# A minibinder against a cyanobacterial DUF433 domain-containing protein

The target, a DUF433 domain-containing protein from Cyanobacteriota: MSLMSAPAKFHATSPPLRWDEAGGIRIGSSRVTLDSLLATYHNGSTPEEIAIQYPVLHLEDIYSAIAYYLNHRQEIDNYLEQRNQKAQQLRQQLTQKHNLVELRQRLLTRQSQKESGQNAPSK

The starting design, an 89-residue minibinder: MSEEEAEEAIRQLDLAGTPDEVALVILNVADVGDRGGINANVVRVFLRGEAVAEEMYREQPNPETRRLAEQMRENVELVVVEYELEAAQ

Here is the predicted structure of the unmutated complex.
Amino acid sequence: MSLMSAPAKFHATSPPLRWDEAGGIRIGSSRVTLDSLLATYHNGSTPEEIAIQYPVLHLEDIYSAIAYYLNHRQEIDNYLEQRNQKAQQLRQQLTQKHNLVELRQRLLTRQSQKESGQNAPSK
Amino acid sequence: MSEEEAEEAIRQLDLAGTPDEVALVILNVADVGDRGGINANVVRVFLRGEAVAEEMYREQPNPETRRLAEQMRENVELVVVEYELEAAQ
């Protein structure tokens, strides 16, 4: 039988991290990824500066996410490496496609052609 | 665009974590619209993309998310106009 001679226990807090269906890690209920938060952290931002850059995030969640990373560095670094490889593959796919600026031009051109008389043939 | 294609694109938008992920979905849907015209499902996807982009910008205001939100707003305007022109036939 264990006696309660120690101080009151500290309550453990789960990190505010969740997996999405695409294999990414999100912060709380937000769309913000751990990838983005940690990139900002590695770029030298303090948790308080991150809170300004990510107004949807509570400061306690930012600290919690960073603390989890620091305690699980190898696992999260491996995750970040895999995410970077996927991001590079996605950028290659985007390079093979036109961008959203070029899409705008395509849509404008198509609408100009429709407005200038590309109606159904008269008969 | 079929209902099934639109629901899959919307699922991909809801899972997007970066502007590039949104852009890829939208460009793929635009390709479908190029081949088959702008129907209500294409509009629905573009509207969702705009909402996601605006959410990304609100959650993380920076030049990249701002650019995405602006680009989506501009493209949604044009897609809606094209849809209305086709519906007026």

The site had two parts. On the target's helical face, Leu90, Leu94, Leu100, Leu103 and Leu107 lay among lysines and arginines, opposite binder helices 2 and 4. Target loops carrying Arg31, Tyr54 and Pro55 met the ends of binder helices 1 and 3.

Nothing was measured here; all structures and outcomes were computed. Each design was built on the best so far, the incumbent, and compared with it. Mutated residues always belong to the binder.

## The helical face

Following the introduction of tyrosine in place of Glu74 and serine in place of Glu82, the complex was predicted to be less stable. Both helix 4 glutamates had formed salt bridges, Glu74 with target Arg104 and Glu82 with target Arg110 and Lys114. The tyrosine still lay against Arg104, while the serine hardly reached the target. Losing charge pairs on so basic a surface probably hurt, though neither mutation could be blamed alone.

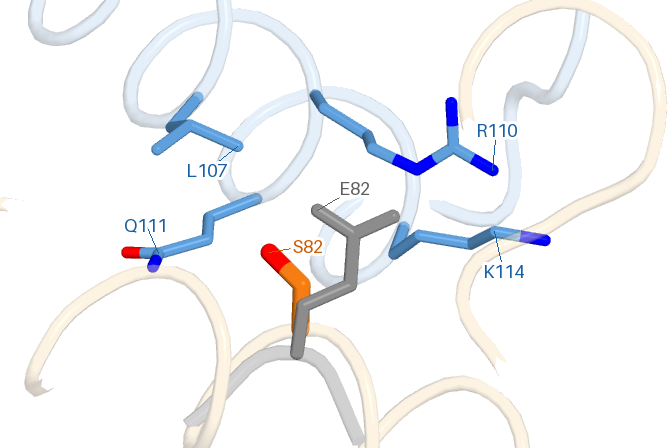
Serine in place of Glu82 near target Arg110 and Lys114, with the old side chain gray, the new one orange and target residues blue. Only one of the repeated predictions is pictured each time, with dashes for its possible hydrogen bonds; the text goes by what most predictions agree on, which may be fewer bonds.

The predicted effect of methionine in place of Gln71 on binding was detrimental. This helix 4 position kept its contact with target Leu100 and now reached target Val101 too. Extra nonpolar contact usually helps, so the contacts did not explain the decline.

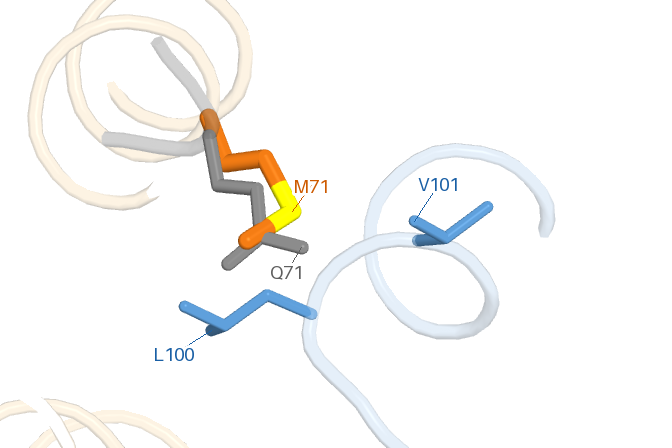
Methionine in place of Gln71, with target Leu100 and Val101.

For leucine in place of Phe46 together with methionine in place of Gln71, the takeaway was that predicted binding deteriorated. The methionine behaved as before. Phe46, on helix 3, had reached target Leu103; the smaller leucine made no lasting contact, and binder Leu27 also lost Leu103. Since the methionine was unfavorable by itself, the leucine's share remained uncertain.

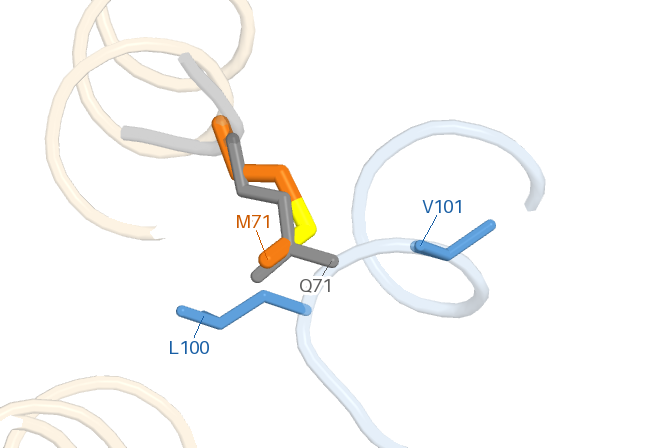
Methionine in place of Gln71 in the double mutant, beside target Leu100 and Val101.

Isoleucine in place of Leu27 with aspartate in place of Glu82 was evaluated next, and the computed call was unfavorable. Leu27, on helix 2, had nestled against the target from Lys97 through Leu100 and at Leu103. Isoleucine, which branches closer to the backbone, lost Lys97 and Leu103, and binder Asp31 lost its salt bridge to Lys97. Asp82 preserved the glutamate's salt bridges, making isoleucine the likelier culprit. The starting design remained the incumbent.

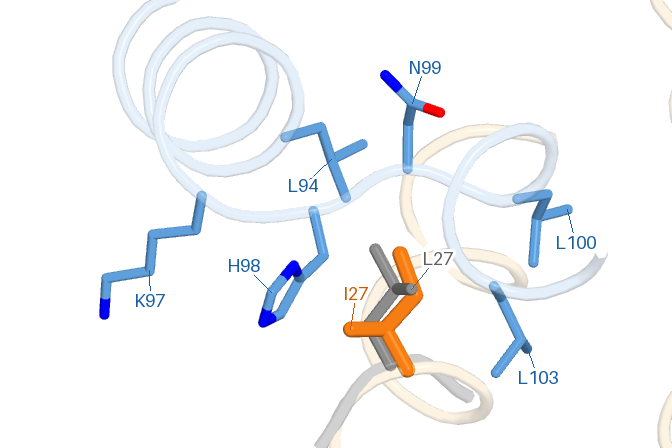
Isoleucine in place of Leu27, with target Lys97 through Leu100 and Leu103.

## The Arg31 loop and helix 4

With serine in place of Gly17 and aspartate in place of Val81, the modelled complex was about equally stable. Like the glycine, Ser17 in the loop after helix 1 only grazed target Arg26, Arg31 and Thr33, adding a faint touch on target Arg83. On helix 4, Asp81 largely gave up the valine's packing against target Gln111. Both positions appeared peripheral.

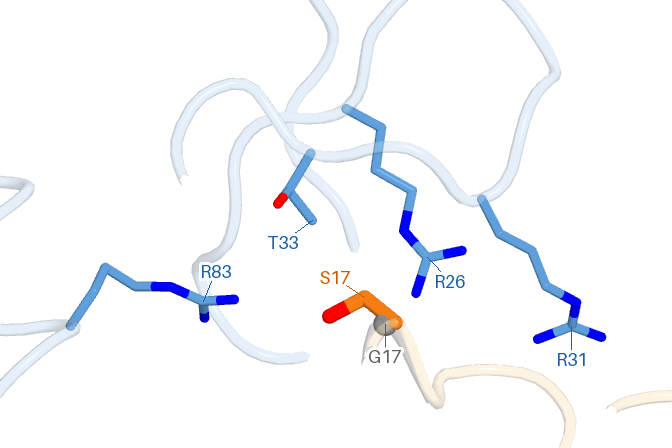
Serine in place of Gly17, near target Arg26, Arg31, Thr33 and Arg83.

The effect of glutamate in place of Asp14 on predicted binding was neutral. This helix 1 residue kept its backbone hydrogen bond to target Arg31, and the longer side chain added a salt bridge to it. Binder Glu55 already paired with that arginine, which may be why another acid added little.

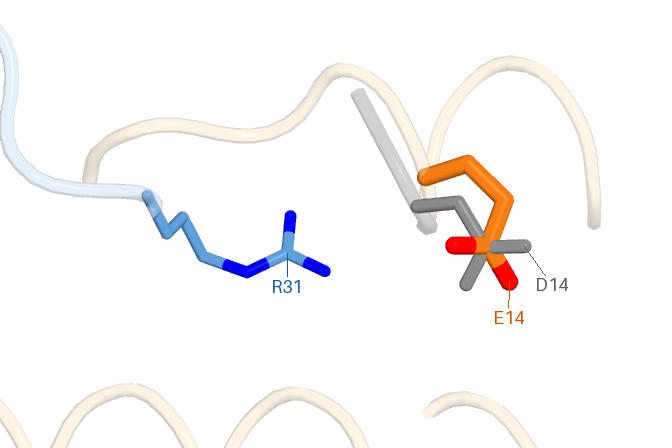
Glutamate in place of Asp14, with target Arg31.

For valine in place of Asn75, the takeaway was that predicted binding held steady. The helix 4 asparagine had hydrogen-bonded to the target backbone at Leu100 and Arg104. Valine could not, but still packed against target Leu103 and Arg104. Either those bonds were worth little or a nonpolar side chain made up for them. None of these mutations was kept.

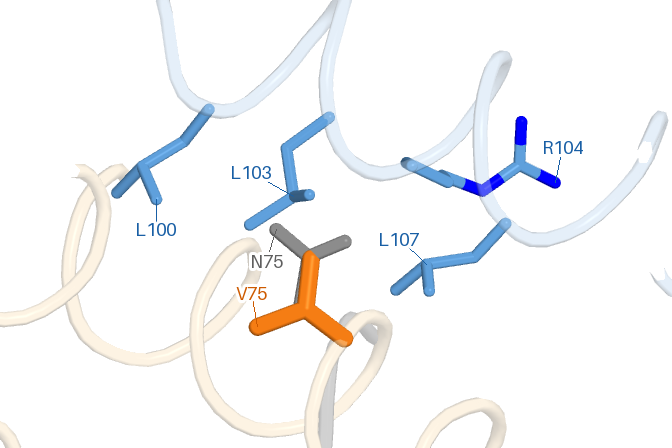
Valine in place of Asn75, among target Leu100, Leu103, Arg104 and Leu107.

## The end of helix 3

Leucine in place of Glu59 was evaluated, and the predicted call was strongly unfavorable. The glutamate had rested against target Ser30, Arg31 and Val56 and hydrogen-bonded to the Arg31 backbone. The mutant could not be placed on the target with confidence, so there were no new contacts to read. A branched, nonpolar side chain may fit poorly beside that polar loop.

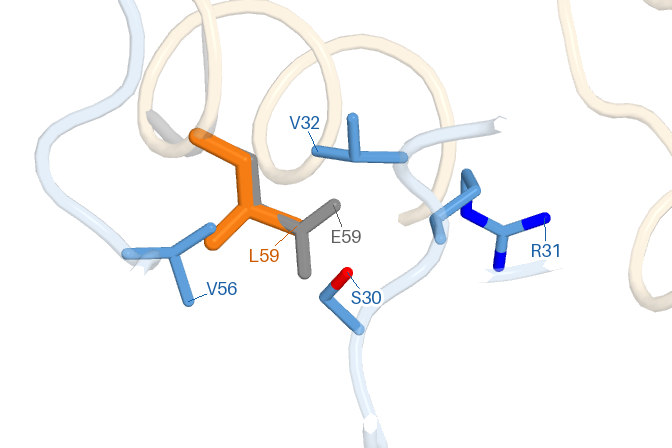
Leucine in place of Glu59, laid onto the earlier design's pose near target Ser30, Arg31 and Val56.

With histidine in place of Gln60, the complex was predicted to be more stable. In the loop after helix 3, glutamine had both packed against and hydrogen-bonded to target Tyr54; histidine showed only the packing in this model. Its flat ring may suit the tyrosine better, though the contacts alone did not explain the gain. This design became the incumbent.

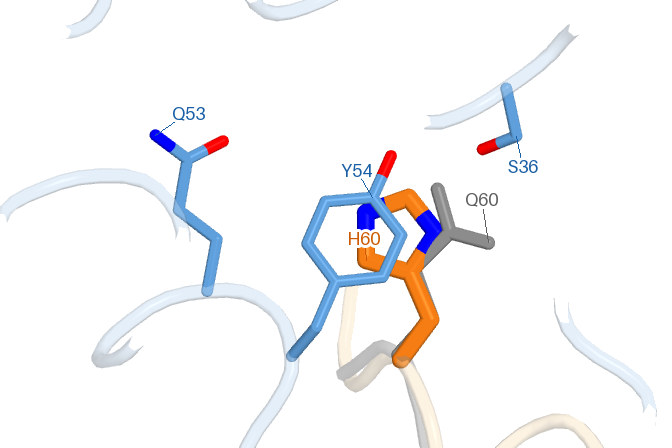
Histidine in place of Gln60, with target Ser36, Gln53 and Tyr54.

## Around the target's Leu100

The computed effect of methionine in place of Leu27 and arginine in place of Leu78 on binding was severely detrimental. Met27 lost the leucine's contact with target Asn99. On helix 4, Arg78 kept target Leu107 and Leu108 but lost target Arg104, as did binder Glu74 and Asn75 in their packing. Repulsion between the arginines was a plausible cause, although the methionine could also have contributed.

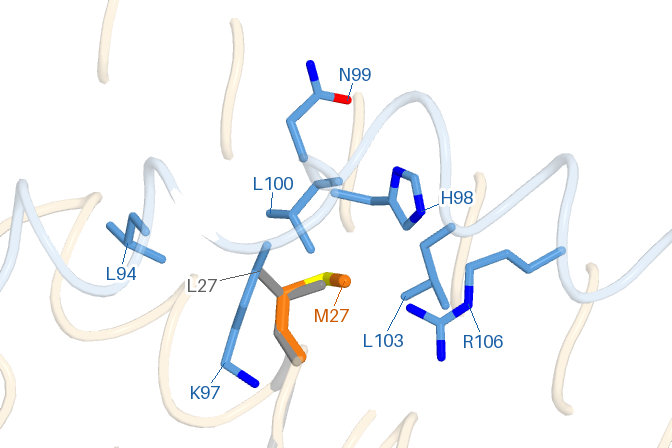
Methionine in place of Leu27, with target His98, Asn99, Leu100 and Leu103.

For lysine in place of Ala16 and threonine in place of Ala23, the takeaway was that predicted binding deteriorated sharply. Lys16 retained the loop's backbone hydrogen bond to target Arg31, and Thr23, on helix 2, still touched target Leu100. However, binder Ile26 and Leu27 lost Leu100 while binder Met72 gained it, suggesting a shifted fit. The lysine also brought positive charge near target Arg26 and Arg31.

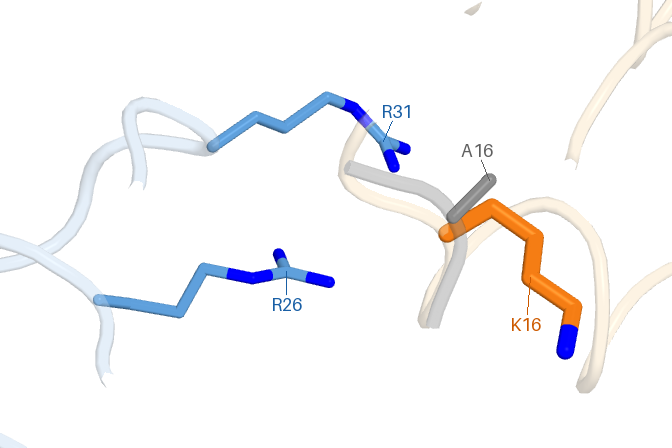
Lysine in place of Ala16, near target Arg26 and Arg31.

Serine in place of Leu13 with methionine in place of Leu68 drew an unfavorable call for predicted binding. Ser13 kept the helix 1 backbone bond to target Arg31. On helix 4, Leu68 had only brushed target Leu100, whereas Met68 packed against it, joined by binder Met72. These contacts offered no explanation; losing Leu13 may have disturbed the binder's own packing. The His60 design remained the incumbent.

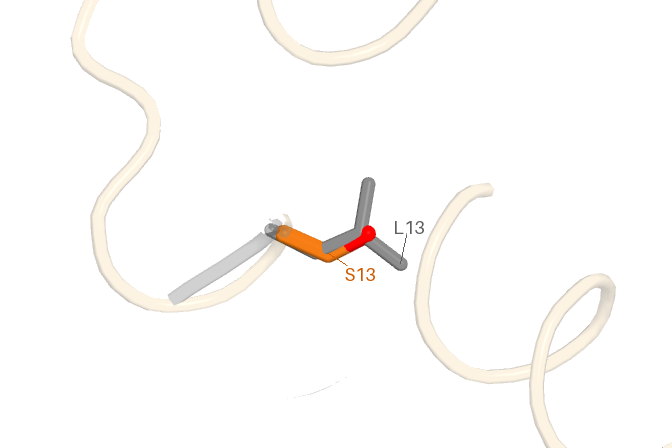
Serine in place of Leu13, with no target residue close enough to be drawn.

Following the introduction of threonine in place of Ala23 and leucine in place of Asn75, the modelled complex was more stable. Thr23 now reached target Leu94 as well as Leu100. Leu75 traded the asparagine's hydrogen bonds for packing against target Leu100, while keeping target Leu103 and Arg104. It may have filled this leucine-rich patch better than the shorter valine had, but neither mutation was tested alone. Both joined His60 in the new incumbent. Threonine was evidently tolerable here, casting suspicion on Lys16 in the earlier pair.

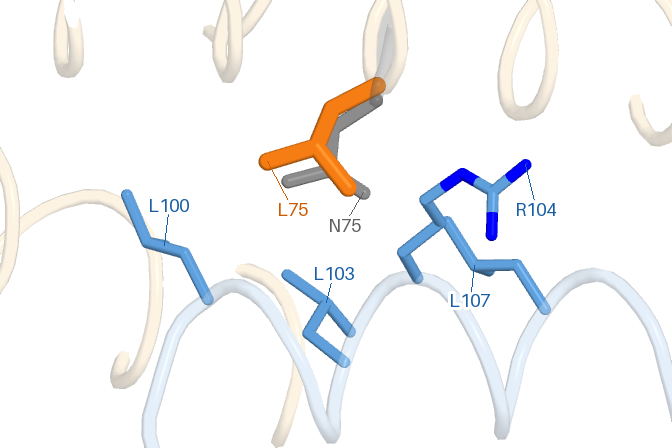
Leucine in place of Asn75, among target Leu100, Leu103, Arg104 and Leu107.

## The rim of the interface

The predicted effect of serine in place of Glu59 on binding was neutral. Serine kept only target Val56, giving up Ser30 and Arg31 along with the hydrogen bond, while binder Glu55 settled against that arginine. The glutamate's bond therefore looked dispensable, and the earlier trouble with leucine more likely came from its bulk or nonpolar character.

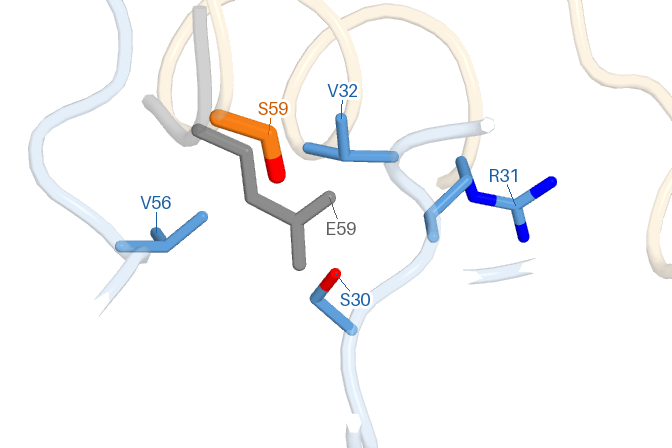
Serine in place of Glu59, with target Ser30, Arg31 and Val56.

For histidine in place of Asn28 and glutamine in place of Arg67, the takeaway was that predicted binding held steady. Helix 2 lost its hydrogen bond from Asn28 to target Lys97, and binder Leu27 and Asp31 also let go of that lysine. On helix 4, Gln67 lost the arginine's glancing touch on target Val101. Lys97 seemed to contribute little.

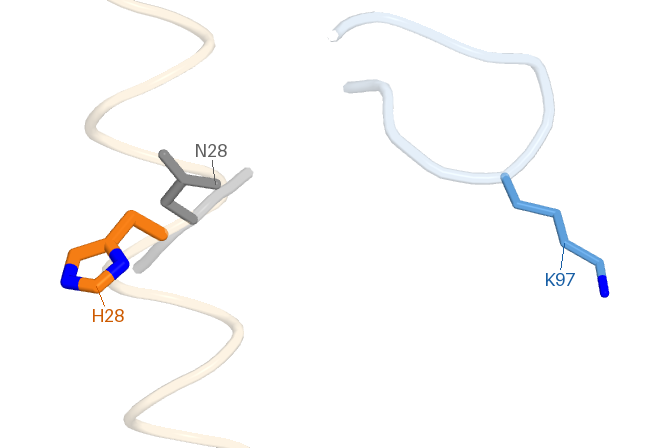
Histidine in place of Asn28, with target Lys97.

Phenylalanine in place of Leu68 with tyrosine in place of Glu74 was evaluated, and the computed call was unfavorable. Phe68 packed against target Leu100, which binder Ile26 no longer reached. Tyr74 again replaced the salt bridge to target Arg104 with simple packing. Crowding and the lost charge were both plausible causes, and this design could not separate them.

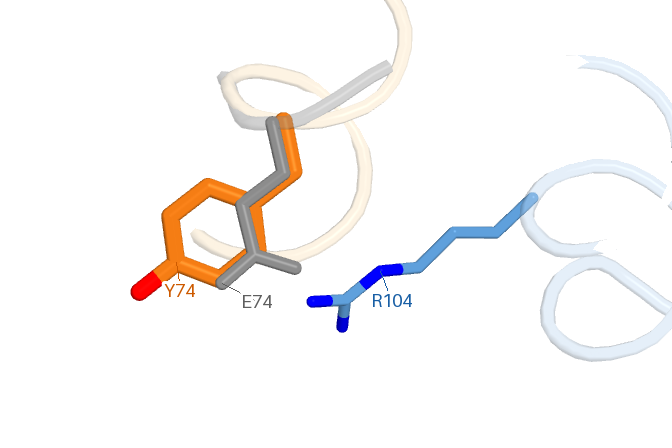
Tyrosine in place of Glu74, with target Arg104.

With serine in place of Val52 and serine in place of Pro61, the complex was predicted to be far less stable. Val52, on helix 3, had packed against target Arg31, and Pro61, in the following loop, against target Pro55. No reliable binding arrangement emerged for the mutant. The serines removed nonpolar surface, and losing proline may also have loosened the loop carrying His60.

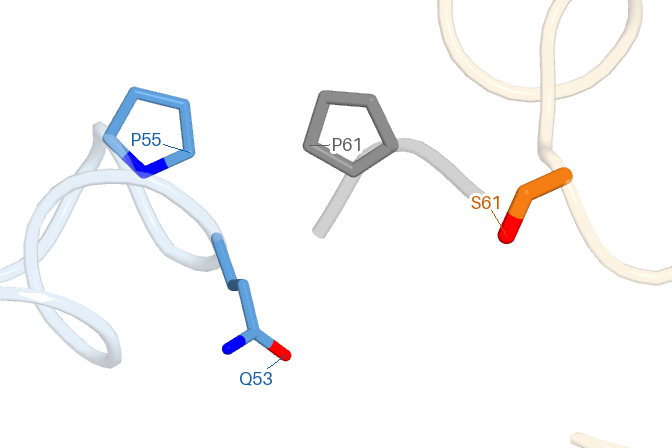
Serine in place of Pro61, laid onto the earlier design's pose near target Gln53 and Pro55.

The effect of asparagine in place of Asp31 and aspartate in place of Glu82 on predicted binding was neutral. On helix 2, Asn31 lost the salt bridges to target Lys97 and Arg106, only skimming the surface. Asp82 kept those to target Arg110 and Lys114 and packed against both. The shorter acid appeared adequate, supporting the earlier suspicion of Ile27. The incumbent stood.

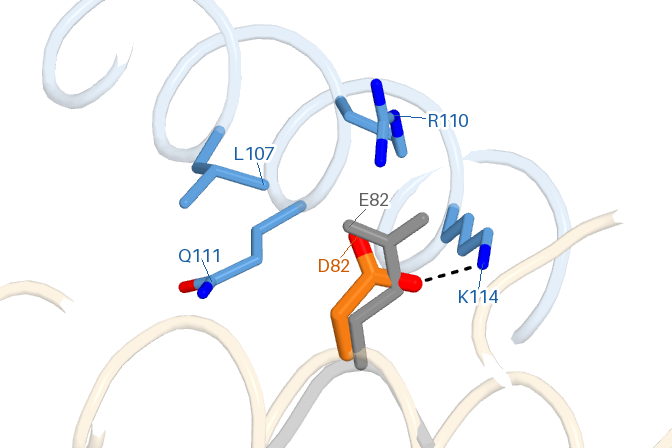
Aspartate in place of Glu82, with target Arg110 and Lys114.

## What the target wants

The best design overall carried threonine in place of Ala23, histidine in place of Gln60 and leucine in place of Asn75: MSEEEAEEAIRQLDLAGTPDEVTLVILNVADVGDRGGINANVVRVFLRGEAVAEEMYREHPNPETRRLAEQMRELVELVVVEYELEAAQ

It was predicted to bind far better than the start, with a confidently modelled interface in which His60 also hydrogen-bonded to target Tyr54.

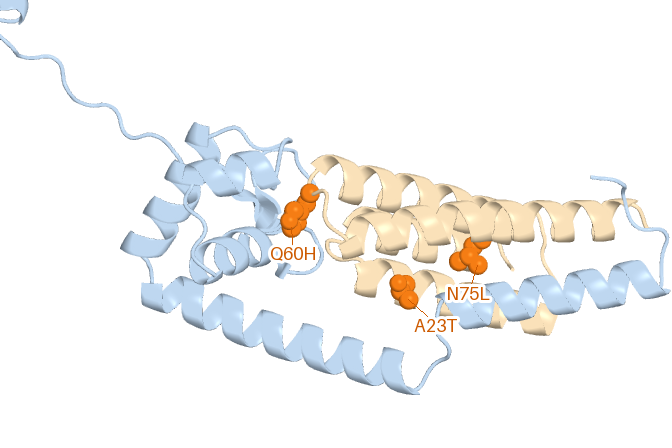
The final complex, with the target pale blue, the binder pale orange and side chains differing from the start as orange spheres.

The predictions favored close nonpolar packing on the target's leucine-rich face, supplied by binder Leu24, Leu27, Phe46 and Leu78 and by Thr23 with Leu75. More contact was not automatically better: methionine at binder position 71 lost ground, as did both designs that altered Leu68. Acids at binder positions 74 and 82 looked worth keeping opposite target Arg104, Arg110 and Lys114, whereas polar contacts to target Lys97 seemed expendable.

At the target's loops, the predictions favored histidine at binder position 60 against Tyr54, keeping Val52 and Pro61, and glutamate or serine rather than leucine at 59. They also argued against new positive charge beside the target's arginines at binder positions 16 and 78, although that evidence came only from paired mutations.